Interviewer: The target is a DUF1858 domain-containing protein: MTITKEMTITEVVTKYPKTIPIFYKHGMGCLGCAAAQFENIEQGARAHGINIDELIADLNKVVAEQAQS

The starting nanobody, numbered sequentially along its chain, is: QLQLVESGGGLVQAGGSLRLSCTASGRANPMGWFRQGPGKEREFVALIDLSGGDEYYADSVKGRFTISRDNAKNTLYLQMNSLKSEDTAVYYCAAVVGYSEDVPFYEYWGKGTRVTVSS

Folding the sequences together gives this model.
Amino acid sequence: MTITKEMTITEVVTKYPKTIPIFYKHGMGCLGCAAAQFENIEQGARAHGINIDELIADLNKVVAEQAQS
Amino acid sequence: QLQLVESGGGLVQAGGSLRLSCTASGRANPMGWFRQGPGKEREFVALIDLSGGDEYYADSVKGRFTISRDNAKNTLYLQMNSLKSEDTAVYYCAAVVGYSEDVPFYEYWGKGTRVTVSS
Repeated sequence: MTITKEMTITEVVTKYPKTIPIFYKHGMGCLGCAAAQFENIEQGARAHGINIDELIADLNKVVAEQAQS
Repeated sequence: QLQLVESGGGLVQAGGSLRLSCTASGRANPMGWFRQGPGKEREFVALIDLSGGDEYYADSVKGRFTISRDNAKNTLYLQMNSLKSEDTAVYYCAAVVGYSEDVPFYEYWGKGTRVTVSS
């Protein structure tokens, strides 16, 4: 299973630490604040004006690459 | 609790180079650089994941900036080459501590170091 927009930011970064840079790259500002404030990925992307489809695609790409090793 | 101290900022001519340093009071992963230009929101510049050594760059700086770390000194570096006027900003060091099931996720930020690129 891969990353979905309904997962929490904390859940994702805890399980897949290599996703942390992806959130920053897309403009998820204060990631610790967003993760600590109970946002899911969709809510965080909307709040920061981030294209959710592009973010989810990049997150899943990193997770897929990690799984291949 | 974690302290980050940046240095190395200054005035430089377009096309020039600068190296920024960030000394951390403890270990953190990942670590990176962000910047805030005049009248703009803070934006991502570069990040390094110390567990695998992976480096991430904003498209605007890819090929010109290189992030690195000296683990013995707990010091993060940003080598900035081929500087442009749009690189003018306050550069902030950032670090993440605690992203396991049992440890709260915390971000720490330095005070920033100013870089001004003149044309």

Designer: All structures and binding effects here are computed predictions, not experimental measurements.

Interviewer: Does G52K reduce the binder's affinity for the target?

Designer: Yes, it reduces the predicted affinity. Binder G52 only grazes target K18, and with lysine there the candidate has no reliable bound arrangement. Repulsion between the two positive side chains is a plausible cause.

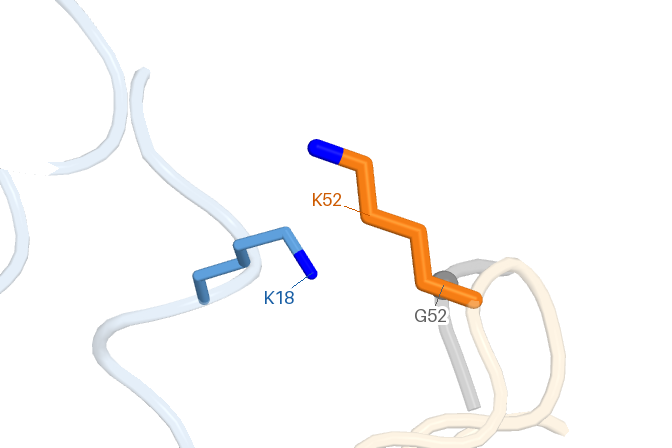
Binder swap G52K is overlaid on the earlier pose near target K18, with the old residue in gray, the new one in orange and the target's residues in blue. Each close-up shows one of several predicted models, with close polar atoms joined by dashes; some don't hold up in repeat predictions, and the text doesn't count them.

Interviewer: Does D49L help or hurt?

Designer: It hurts, according to the prediction. Binder D49 forms a salt bridge with target K18. Leucine is close in size but has no charge to offer the lysine, which may be why the candidate can't be placed with confidence.

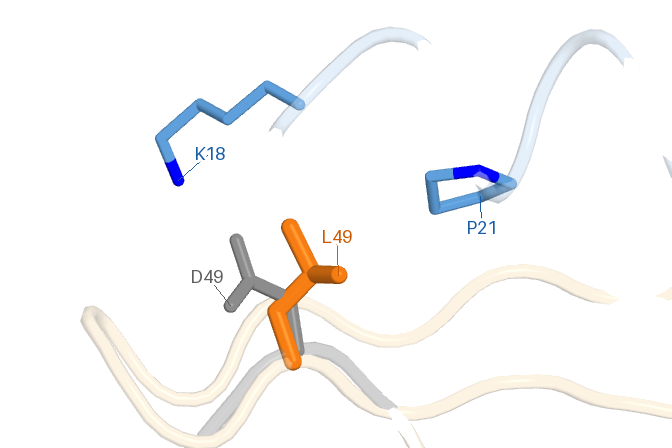
Binder swap D49L is overlaid on the earlier pose, with target K18 and P21.

Interviewer: What's the effect of P30F on binding?

Designer: Positive, as modelled. Binder P30 rests against target I20, while phenylalanine also reaches target P17 and P21. These form a nonpolar patch on a helix, and the broad ring probably buries more of it. This candidate becomes the current lead.

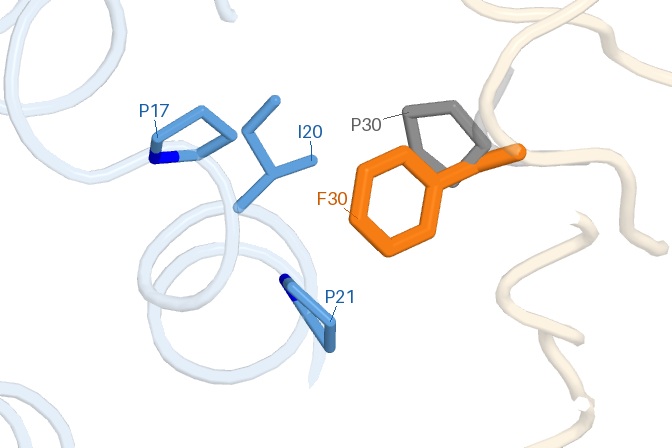
Binder swap P30F is shown with target P17, I20 and P21.

Interviewer: Would E107L be a gain or a loss for binding?

Designer: A large predicted loss. Binder E107 hydrogen-bonds to target Y24 and to the backbone of target L31 and G32, while lying against C30 and L31. Leucine's side chain can't accept hydrogen bonds, and no dependable pose emerges.

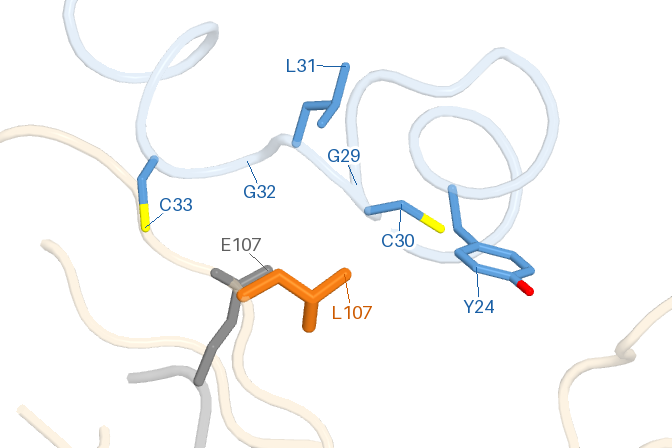
Binder swap E107L is shown with target Y24 and G29 through C33.

Interviewer: How does E107S look for binding?

Designer: Poor; predicted binding deteriorates sharply, and the placement is again uncertain. Serine can hydrogen-bond, but it is uncharged and probably too short to link target Y24 with the backbone at L31 and G32. Polarity alone doesn't seem to be enough.

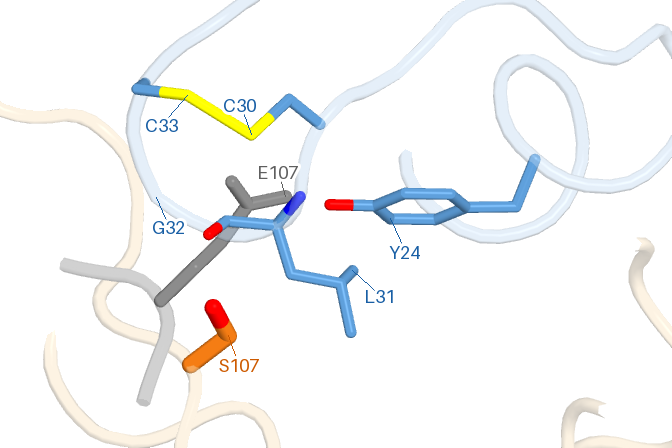
Binder swap E107S is shown with target Y24 and C30 through C33.

Interviewer: Is E107F likely to hurt the interaction?

Designer: Yes, it's expected to hurt badly. The ring touches target I20, G29 and L31, but the binder sits in a different pose and the glutamate's hydrogen bonds are gone. Taken together, these swaps suggest that the site needs a long, negative side chain able to accept hydrogen bonds. The current lead keeps E107.

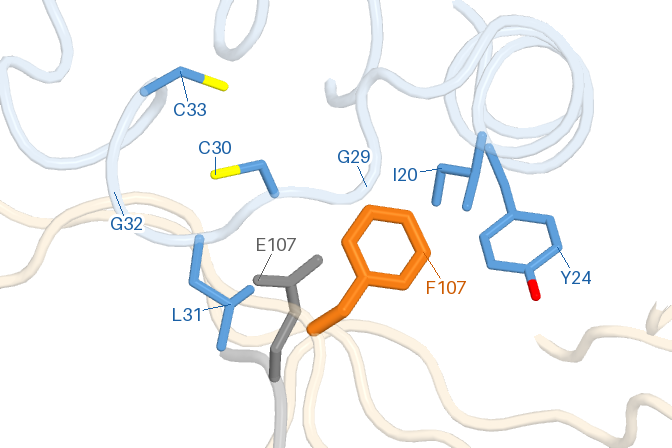
Binder swap E107F is shown with target I20, Y24 and G29 through C33.

Interviewer: Does D49Y reduce affinity?

Designer: Yes, computed affinity falls a long way. Tyrosine leans on target K18 but can't reproduce the aspartate's salt bridge. Binder Y99 also loses contact with target P17 and I20, so the bulky ring may disturb the wider fit as well as removing a charge.

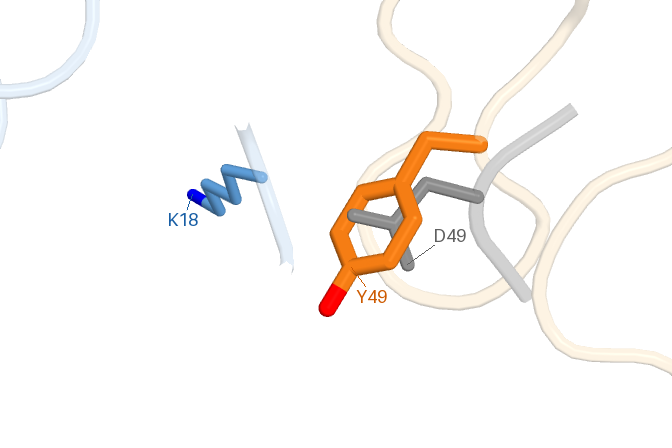
Binder swap D49Y is shown with target K18.

Interviewer: Does D49N help or hurt?

Designer: It hurts predicted binding. Asparagine has nearly the shape of aspartate without the charge, and it keeps no lasting contact with the target. Binder K62 also ends up near target K25, positive beside positive. Leucine, tyrosine and asparagine all give up the salt bridge to target K18, which points to charge as what matters here. D49 stays.

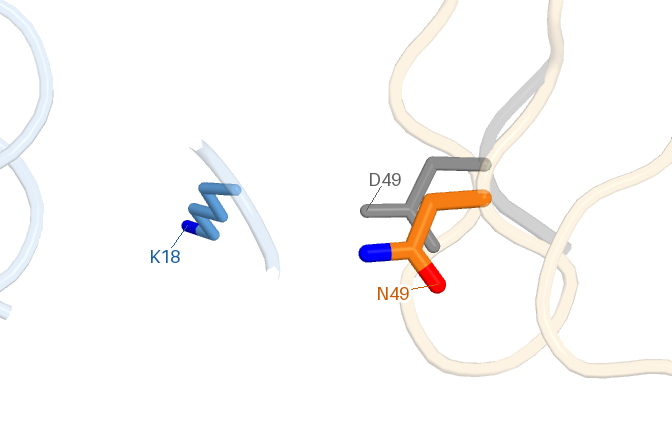
Binder swap D49N is shown with target K18.

Interviewer: What's the effect of Y56W?

Designer: Neutral, in the prediction. Binder Y56 lies against target P21, and the larger tryptophan touches target K18 as well. Binder K62 again approaches target K25, which might offset the added contact. The current lead keeps its tyrosine.

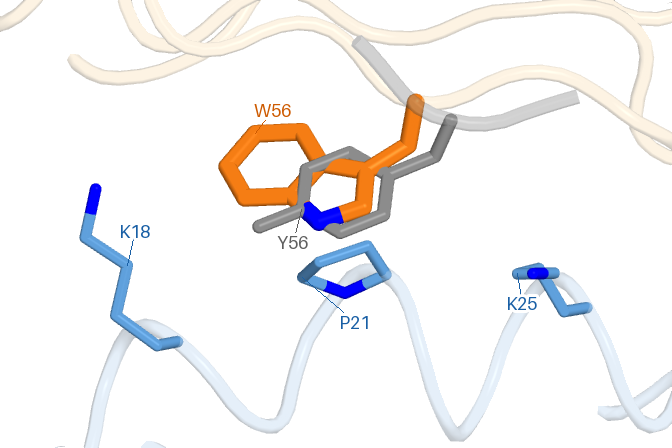
Binder swap Y56W is shown with target K18, P21 and K25.

Interviewer: Would S100P be a gain or a loss?

Designer: Neither one; modelled binding is about the same. Serine and proline both just brush target T14. Proline restricts the backbone, but this position seems to tolerate that without benefiting, and the swap isn't carried forward.

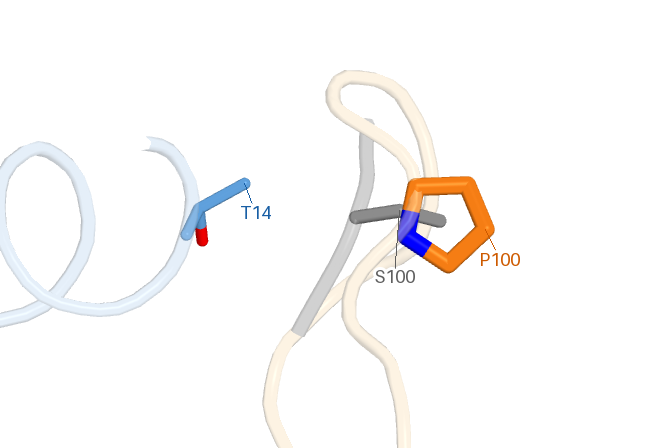
Binder swap S100P is shown with target T14.

Interviewer: How does V96F look for binding?

Designer: Poor; binding is predicted to weaken. Binder V96 sits against target Y24, and phenylalanine extends to target I20 too. However, binder F44 comes away from target Y24 and K25, and binder L47 from target Y24. The ring seems to make room for itself at its neighbours' expense, so valine stays.

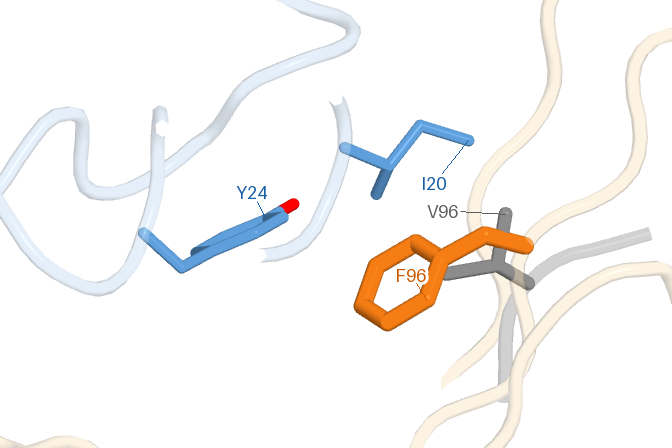
Binder swap V96F is shown with target I20 and Y24.

Interviewer: Is G98I likely to hurt the interaction?

Designer: No, it's actually expected to help. Binder G98 has no consistent partner, whereas isoleucine puts a nonpolar side chain on target P17. Binder Y99 lets go of target P17 and I20, but binder V96, E101 and F105 pick up target I20, K15 and T10, respectively. The benefit may come from that resettling as well as from the isoleucine itself. The current lead now carries P30F and G98I.

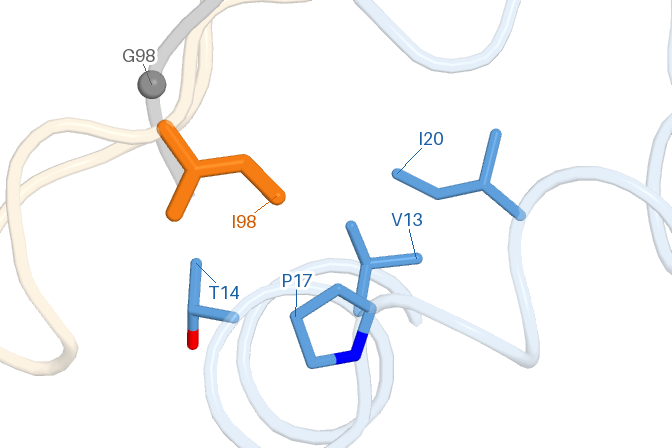
Binder swap G98I is shown with target V13, T14, P17 and I20.

Interviewer: Does V96Y reduce affinity?

Designer: Yes, it greatly reduces the modelled affinity. Tyrosine keeps valine's contacts with target I20 and Y24 and adds a hydrogen bond to Y24, while binder P104 reaches target T10. Yet binder F34 loses target G29, binder F44 loses target K25, and binder L47 loses target Y24. A new hydrogen bond apparently can't make up for disrupting the surrounding packing.

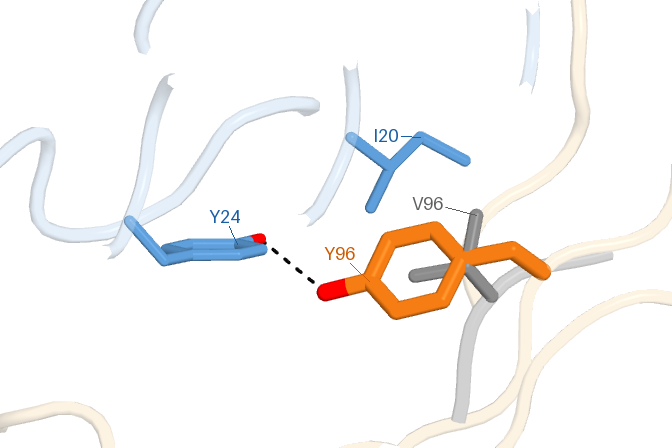
Binder swap V96Y is shown with target I20 and Y24.

Interviewer: Does E101T help or hurt?

Designer: Neither, as computed. Binder E101 rests on target K15, and threonine rests on target T14 instead. The glutamate makes no salt bridge with that lysine, so this probably trades one modest contact for another. The current lead keeps E101.

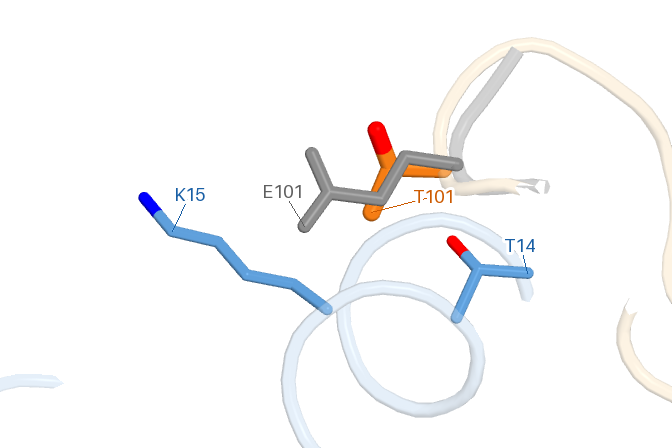
Binder swap E101T is shown with target T14 and K15.

Interviewer: What's the effect of G52D?

Designer: Positive, for predicted binding. Binder G52 has no stable contact in the current lead, while aspartate forms a salt bridge with target K18. Binder Y56 gains a hydrogen bond to that lysine too. Since a positive side chain here fares worse and a negative one better, complementary charge is the likely explanation. G52D joins the current lead.

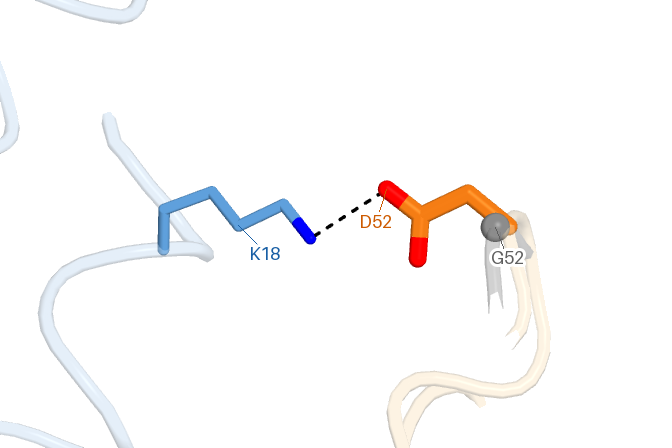
Binder swap G52D is shown with target K18.

Interviewer: With G98I and G52D in place, would V96F be a gain or a loss?

Designer: A heavy loss in predicted binding. Binder V96 now touches both target I20 and Y24, and phenylalanine keeps only Y24. Binder F34, L47 and F105 also separate from target G29, Y24 and A35, respectively. Every aromatic candidate at this position costs binder L47 its contact with target Y24, which suggests the space is too tight for a ring.

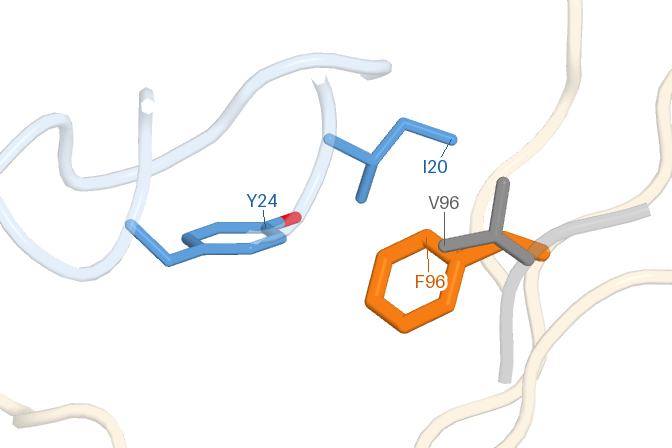
Binder swap V96F is shown with target I20 and Y24.

Interviewer: Which candidate comes out best overall?

Designer: The one combining P30F, G52D and G98I. It is predicted to bind far better than the start, and its interface is modelled with confidence. Its sequence is: QLQLVESGGGLVQAGGSLRLSCTASGRANFMGWFRQGPGKEREFVALIDLSDGDEYYADSVKGRFTISRDNAKNTLYLQMNSLKSEDTAVYYCAAVVIYSEDVPFYEYWGKGTRVTVSS

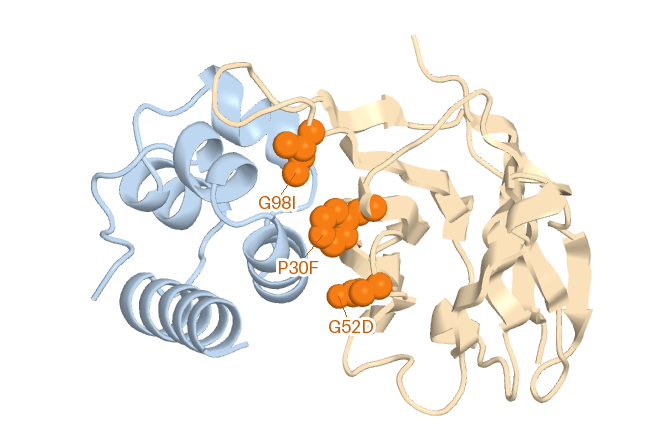
The whole final complex shows the target in pale blue and the binder in pale orange, with side chains that differ from the start as orange spheres.

Interviewer: What does this target want from a binder?

Designer: The predictions favor acidic side chains at two sites. One is binder E107, hydrogen-bonded to target Y24 and the backbone of L31 and G32. The other surrounds target K18, which forms salt bridges with binder D49, D52 and D54, though no swap tests D54.

They also favor nonpolar cover for the target's helical surface: phenylalanine at binder position 30 over target P17, I20 and P21, isoleucine at 98 against target T14 and P17, and a compact valine at 96 against target I20 and Y24. Binder F34, F44 and L47 gather around target Y24, and binder F105 spans target T10, V13, T14, L31, G32 and A35, although their importance is inferred from contacts alone. Binder positions 56, 100 and 101 each tolerate the swap tried, without a clear gain.

The predictions argue against replacing binder E107, removing the charge at 49, putting a positive charge at 52 or fitting an aromatic ring at 96. They favor added bulk where it covers open nonpolar surface and leaves the packing around target Y24 intact.